A short helical binder faces a mixed chemical problem on this class I SAM-dependent methyltransferase from Actinomycetes. The site is mostly helical, and its valines, alanines and phenylalanine lie among acidic and basic side chains, so covering the nonpolar surface also means approaching charges.

Target sequence: MPDALFSHPRLARVYDPLDPDRSDLDSYLQVIERVKAKTVLDVGCGTGTLISMLTELGLTALGVDPAEASIDVAREKVVSGLAEFVVGTGVDVAADPSRHGTFDLATMTANVAQVFLDNDDWIATLRAIKFCLRPGGHIVFETRQPSDRGWERWTKEQTHQVVDVEGEGSVEEWVQVTKVDGEFVTFESPTIFHRDGKRIDSTSTLRFRSEDALERTLSDVGFKDFEVRDLPYAPGRGWLILAKG

Starting binder, 63 residues: MERFERMLELFEELIEELEFLIEEMKESGDEEEAEFLKEIDRYFKILYVLFYEYYEELEEKEK

This is the structural model for those sequences.
Amino acid sequence: MPDALFSHPRLARVYDPLDPDRSDLDSYLQVIERVKAKTVLDVGCGTGTLISMLTELGLTALGVDPAEASIDVAREKVVSGLAEFVVGTGVDVAADPSRHGTFDLATMTANVAQVFLDNDDWIATLRAIKFCLRPGGHIVFETRQPSDRGWERWTKEQTHQVVDVEGEGSVEEWVQVTKVDGEFVTFESPTIFHRDGKRIDSTSTLRFRSEDALERTLSDVGFKDFEVRDLPYAPGRGWLILAKG
Amino acid sequence: MERFERMLELFEELIEELEFLIEEMKESGDEEEAEFLKEIDRYFKILYVLFYEYYEELEEKEK
Repeated sequence: MPDALFSHPRLARVYDPLDPDRSDLDSYLQVIERVKAKTVLDVGCGTGTLISMLTELGLTALGVDPAEASIDVAREKVVSGLAEFVVGTGVDVAADPSRHGTFDLATMTANVAQVFLDNDDWIATLRAIKFCLRPGGHIVFETRQPSDRGWERWTKEQTHQVVDVEGEGSVEEWVQVTKVDGEFVTFESPTIFHRDGKRIDSTSTLRFRSEDALERTLSDVGFKDFEVRDLPYAPGRGWLILAKG
Repeated sequence: MERFERMLELFEELIEELEFLIEEMKESGDEEEAEFLKEIDRYFKILYVLFYEYYEELEEKEK
């Protein structure tokens, strides 16, 4: 079930202006060029920012996300015959046999990999991705390095911002970690719309998997030729992981 | 191989019928039952992918 941050229509509409610098996606565009991908499956596509970039480059893309509100934004934002959006999960995409072996590359951007708390869900998603990839196709995704302990910076003091959002006015937000339990980190994400005083709270939990766990689960599904690198914009804090299906 | 192909067809038919049932539950306001059936739907889709992969392995052995 998607949390309120992505499933609430009002939050989905302000997501992009609250996170306007998407230069993190440059790493994915470099992988796309390197592996010469022409058809991309974006799992956890959110409001469709990567898919917008891909279709502007003439690439075919399918975005899947369980948050209908986010997909609604993506469909309004990305008006292209090269784009398709599905409300659902990677497993839902894979259950359509016409999508078997049809994608050159699958992506999980913006640390989407961390939302799969249950190993069975993570493994099922990896298997669904591999099922959708052509033989020799690739998966690429990012995730946070547990050793960085990035959740220690998730405090109101360090994350608080107020942003003027066109059509909505001043929007205030922050994140605050509330629980750390082994690999699992839970945090709250309050958002305040100052135009009408509305406050929307969301709670999220993310899983910080070790490199060994990531590589082992990828290998168990049948991925190989792993490349694990620090994210260029976040060295020591995040990994970019590329594997061949 | 004919039995395995028939099994794939049955999975596809079952998932389709289950999704019709889920939609009916949503339309009648039975949201909790729709959510439970969505979980069942998820498991059938996972099994479908696994069985399809097994079928492909058998086809490769025949080459």

All structures and outcomes here are computed predictions, and none comes from an experiment. Each mutant is compared with the parent sequence, the best design up to that point. Changes are always in the binder, on its second helix unless noted.

## Mutant 1

Arg42 forms a salt bridge with the target's Asp121, Ile46 rests against its Val91 and Ala124, and Tyr52 against its His100 and Phe131. Is predicted binding preserved with R42Y, I46V and Y52E?

Result: No, it is greatly reduced, and the parent stays. The model cannot place the mutant reliably. Losing an ion pair while bringing a charge near Phe131 may be costly, but the changes cannot be judged separately.

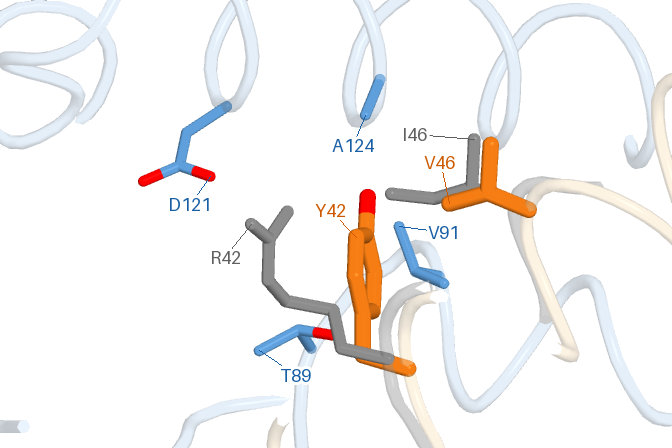
R42Y and I46V overlaid on the parent's pose near target Val91, Asp121 and Ala124, with old side chains gray, new ones orange and target residues blue. Throughout, dashed lines are the polar contacts of just the one model drawn; the description keeps to bonds found in a majority of the models.

## Mutant 2

Tyr52 lies against the target's His100 and Phe131, and Glu56 hydrogen-bonds to that histidine. What happens to predicted binding with Y52G and E56D?

Result: It improves, and this mutant becomes the parent. Gly52 only grazes Phe131, while the shorter Asp56 keeps the hydrogen bond. The ring is evidently dispensable here, though the contacts do not explain the gain.

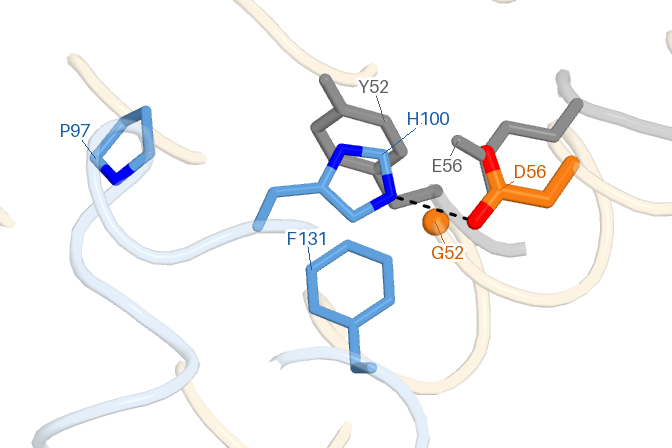
Y52G and E56D beside target Pro97, His100 and Phe131.

## Mutant 3

Asp41 sits near a like charge, the target's Asp92. Ile46 touches target Val91 and Ala124, and Gly52 brushes Phe131. With D41Y, I46E and G52A, is the predicted binder stronger or weaker than the parent?

Result: Much weaker, so the changes are dropped. No dependable pose emerges. One plausible cause is Glu46, which brings a carboxylate to a nonpolar patch.

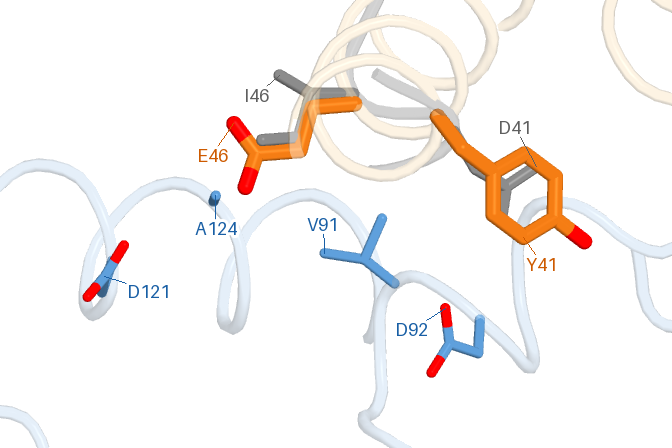
I46E and D41Y with target Val91, Asp92, Asp121 and Ala124.

## Mutant 4

Lys45 pairs with the target's Asp92 and touches its Ala95, while Val49 contacts its Ala94, Arg127 and Phe131. True or false: with K45R and V49P, the binder is no longer predicted to bind as well as the parent.

Result: True, it is expected to bind far less well, and the parent stands. Its placement is uncertain. Arginine keeps the charge, so proline is the likelier culprit: it lacks the backbone NH needed for hydrogen bonding within a helix.

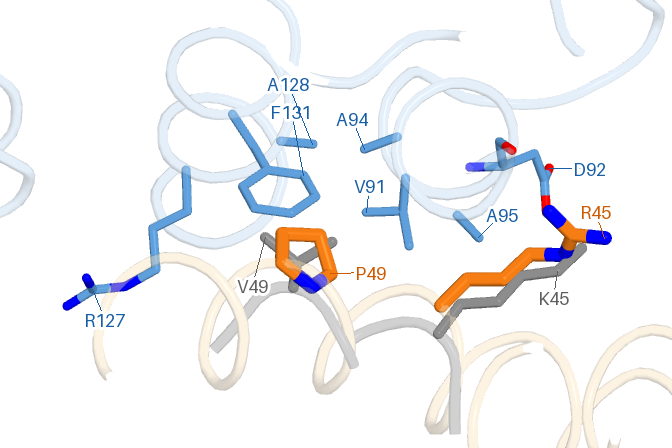
K45R and V49P overlaid on the parent's pose, near target Asp92, Ala94, Ala95, Arg127 and Phe131.

## Mutant 5

Ile46 meets the target's Val91 and Ala124, Leu50 leans on its Arg127, and Asp56 hydrogen-bonds to its His100. Gain, loss or no change in predicted binding from I46V, L50Q and D56Y?

Result: Essentially no change, and the parent is kept. Val46 retains both contacts, Gln50 hardly reaches Arg127, and Tyr56 trades the hydrogen bond for packing against His100 and Phe131. These positions seem to have some latitude, although gains and losses could be cancelling.

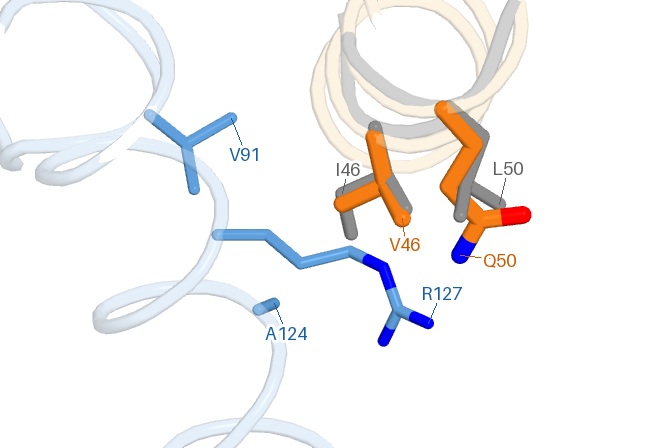
I46V and L50Q with target Val91, Ala124 and Arg127.

## Mutant 6

Glu16, on the first helix, has no lasting target contact. Arg42 pairs with the target's Asp121, and Val49 touches its Ala94, Arg127 and Phe131. Is predicted binding preserved with E16K, R42Y and V49I?

Result: Preserved and improved, making this the new parent. Ile49 keeps valine's contacts and adds Val91 and Ala128, while Ile46 loses touch with Val91. Tyr42 lies against Val91 and hydrogen-bonds to Asp121, and Lys16 makes no steady contact. Fuller coverage of the nonpolar surface probably helps, though no change is tested alone. Since R42Y and I46V have now each appeared in a mutant that held up, suspicion in mutant 1 shifts toward Y52E.

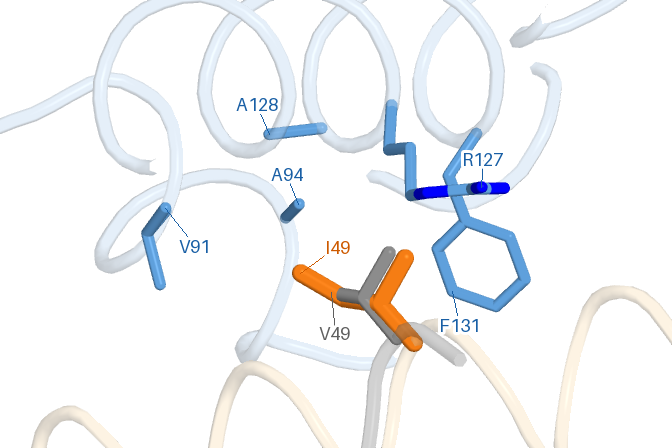
V49I among target Val91, Ala94, Arg127, Ala128 and Phe131.

## Mutant 7

Tyr43, Tyr54 and Glu59 make no persistent contact with the target. What happens to predicted binding with Y43K, Y54H and E59K?

Result: It improves, and all three changes are carried forward. The new residues make no steady contact either, so the interface offers no explanation. An effect on the acidic binder's overall charge or fold is possible.

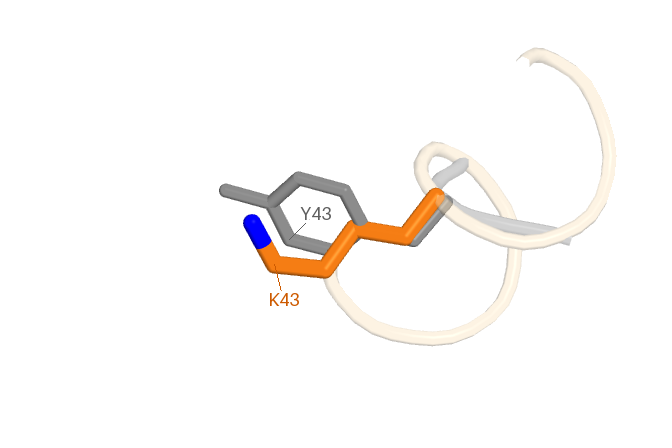
Y43K, with no target residue near enough to be drawn.

## Mutant 8

Tyr42 touches the target's Val91 and hydrogen-bonds to its Asp121. Lys45 lies across target Val91 and Ala95 and pairs with Asp92. Do Y42L and K45A give a stronger or a weaker predicted binder?

Result: A much weaker one, and the parent remains. Leu42 keeps the Val91 contact but has no hydroxyl for Asp121. Ala45 loses the salt bridge and scarcely reaches Val91 or Ala95. Leaving both aspartates without these partners, along with thinner packing, likely accounts for the drop.

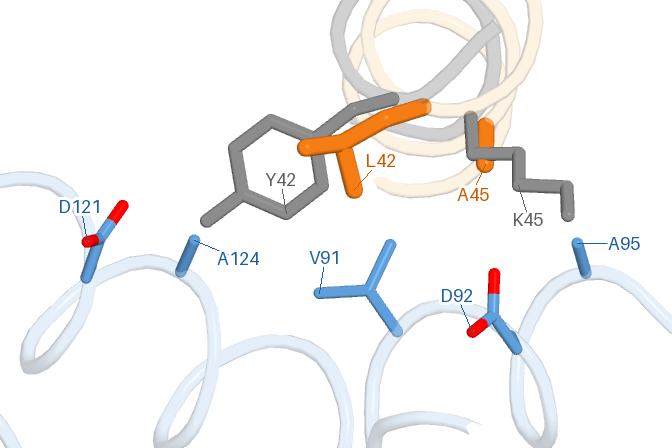
K45A and Y42L near target Val91, Asp92, Ala95 and Asp121.

## Mutant 9

Asp41 lies close to the target's similarly charged Asp92, and Tyr48 rests on its Ala95. True or false: with D41Q and Y48F, predicted binding falls below the parent's.

Result: True, it is weaker, so neither change is kept. Gln41 has no steady contact, Phe48 still meets Ala95, and Ile46 regains Val91. Removing a likely repulsion while keeping a ring looks harmless, and the contacts leave the loss unexplained.

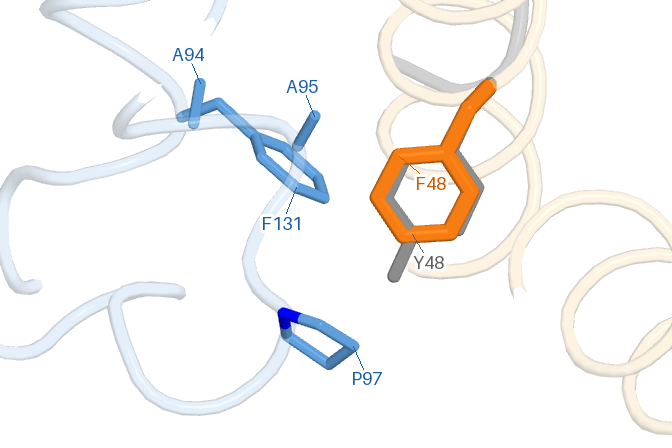
Y48F beside target Ala94, Ala95, Pro97 and Phe131.

## Mutant 10

Glu12, on the first helix, touches the target's Pro97. Ile49 spans target Val91, Ala94, Arg127, Ala128 and Phe131, and Glu53 forms a salt bridge with Arg127. Gain, loss or no change in predicted binding from E12D, I49V and E53Y?

Result: A large loss, and the parent is retained. Asp12 still touches Pro97, but Val49 gives up Val91 and Ala128. Tyr53 lies against Arg127 and Lys130 and hydrogen-bonds to the Val221 backbone. Ile46 picks up Val91, while Lys45 shifts its packing from Val91 to Asp92. The new contacts apparently cannot repay the lost ion pair and the smaller side chain at 49.

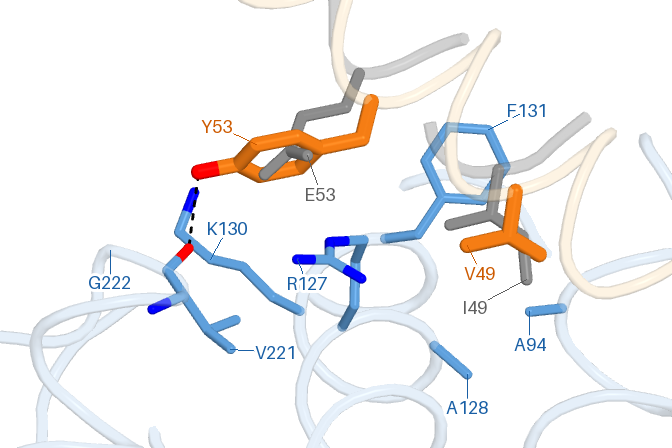
I49V and E53Y with target Ala94, Arg127, Ala128, Lys130, Phe131 and Val221.

## Mutant 11

Lys45 pairs with the target's Asp92 and touches its Val91 and Ala95. Ile49 covers the patch from target Val91 to Phe131, and Leu50 contacts Arg127. Is predicted binding preserved with K45Y, I49N and L50M?

Result: No, it falls sharply, and the changes are discarded. The binder is modelled in a different pose. Tyr45 contacts the target's Lys38 and hydrogen-bonds to its Thr60, Asn49 touches its Leu82 and hydrogen-bonds to its Gly58 backbone, and Met50 has no steady partner. Losing both the lysine's charge and the hydrophobic isoleucine probably leaves too little to hold the original site.

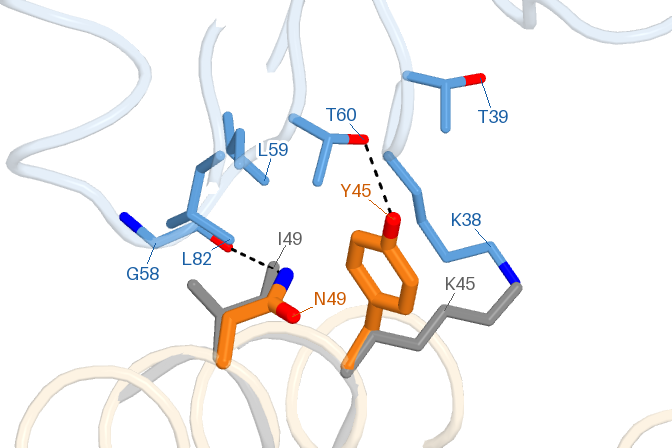
I49N and K45Y near target Lys38, Gly58, Thr60 and Leu82, with the parent overlaid on the mutant's pose.

## Mutant 12

Lys45 bridges to the target's Asp92 while touching its Val91 and Ala95. Leu50 lies along target Arg127, and Gly52 skims Phe131. What happens to predicted binding with K45E, L50R and G52L?

Result: It gets far weaker, and the parent stays. The model finds no trustworthy arrangement. Repulsion is a reasonable guess, since Glu45 would face an aspartate and Arg50 another arginine.

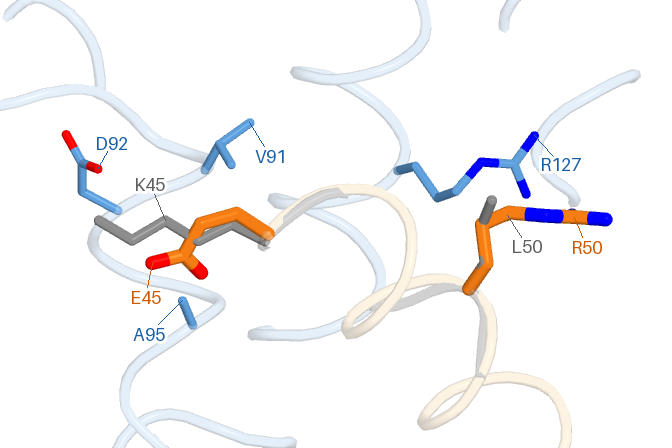
K45E and L50R overlaid on the parent's pose, near target Val91, Asp92, Ala95 and Arg127.

## Mutant 13

Tyr48 contacts the target's Ala95, and Glu53 pairs with its Arg127. Which better describes the mutant with Y48V and E53Q: a stronger predicted binder than the parent, or a weaker one?

Result: A weaker one, so it is set aside. Val48 no longer holds a target contact. Gln53 still lies against Arg127 but, being neutral, cannot form the salt bridge. Either loss could be responsible.

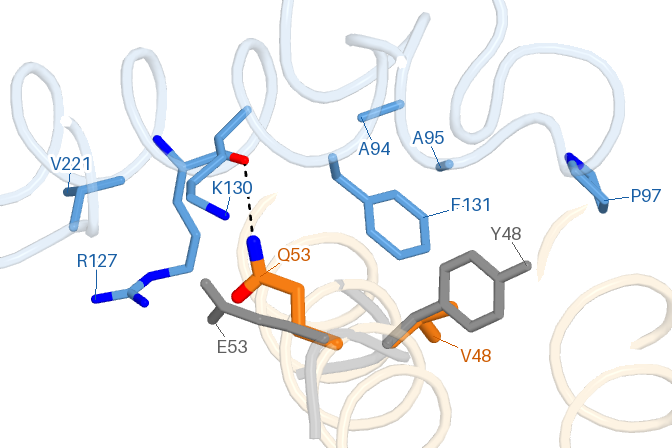
E53Q and Y48V with target Ala95, Pro97, Arg127, Lys130 and Phe131.

## Mutant 14

Tyr42 engages the target's Val91 and Asp121, while Leu50 touches its Arg127 and Glu53 pairs with that arginine. True or false: with Y42R, L50I and E53R, predicted binding falls short of the parent's.

Result: True, by a wide margin, and the parent is unchanged. No reliable pose is found. Arg42 was accommodated in the starting design, so the stronger suspect is Arg53, which would set a positive charge against Arg127.

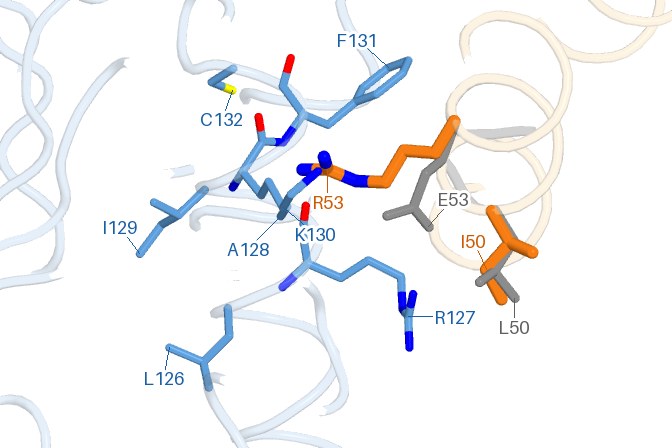
E53R and L50I overlaid on the parent's pose, near target Arg127, Lys130 and Phe131.

## Mutant 15

Glu12 touches the target's Pro97. Lys45 contacts target Val91 and Ala95 and pairs with Asp92, and Glu53 pairs with Arg127. Gain, loss or no change in predicted binding from E12Y, K45I and E53V?

Result: A large loss, so the parent stands. Tyr12 keeps Pro97, Ile45 keeps Val91 and Ala95, and Val53 meets Lys130 and Phe131. Tyr48 adds Phe131, Asp56 packs against His100, Ile46 trades Ala124 for Val91, and Asp41 is no longer close to Asp92. However, both salt bridges and the Tyr42 hydrogen bond to Asp121 are gone, suggesting that nonpolar contact cannot replace them.

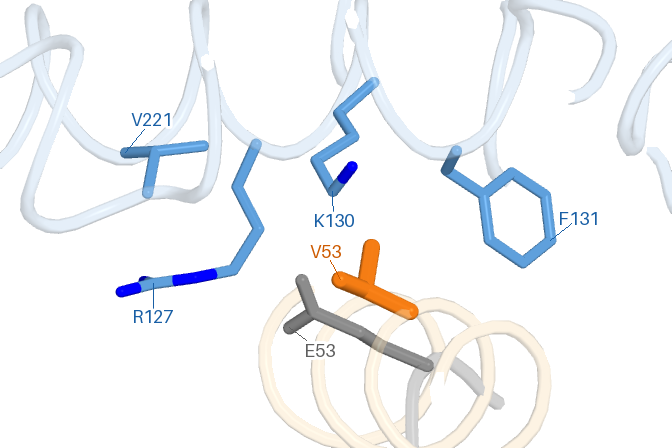
E53V beside target Arg127, Lys130, Phe131 and Val221.

## What this target wants

The best design is mutant 7, which carries E16K, R42Y, Y43K, V49I, Y52G, Y54H, E56D and E59K. It is predicted to bind far better than the starting design, with a confidently modelled interface.

Final sequence: MERFERMLELFEELIKELEFLIEEMKESGDEEEAEFLKEIDYKFKILYILFGEHYDELKEKEK

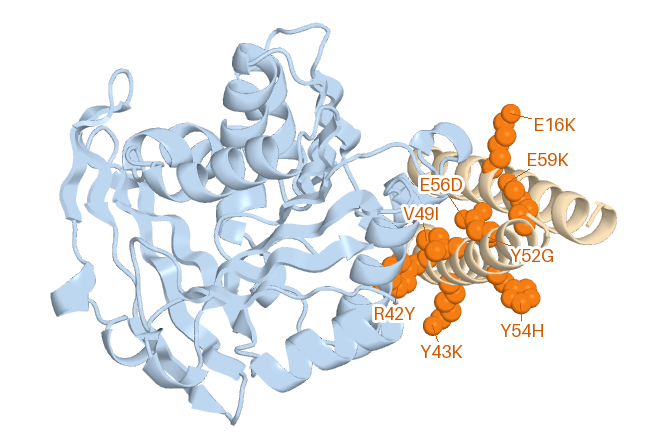
The final complex, with the target pale blue, the binder pale orange and side chains that differ from the start as orange spheres.

The predictions favor a helix with a hydrophobic center flanked by complementary charges. Isoleucine at 49 covers the target's Val91, Ala94, Arg127, Ala128 and Phe131. On either side, Lys45 pairs with target Asp92 and Glu53 with target Arg127. Every mutant altering either charged residue fares worse, though always with other changes present.

Around this core, the favored binder has tyrosine at 42 for the target's Val91 and Asp121, an aliphatic residue at 46 for its Ala124, and Tyr48 over its Ala95. Glycine suffices at 52, while 50 and 56 seem to allow some variety. The first helix contributes Glu12 against target Pro97.

The predictions argue against proline or a polar residue at 49, negative charge at 45, 46 or 52, positive charge facing Arg127, and giving up the salt bridges for extra packing.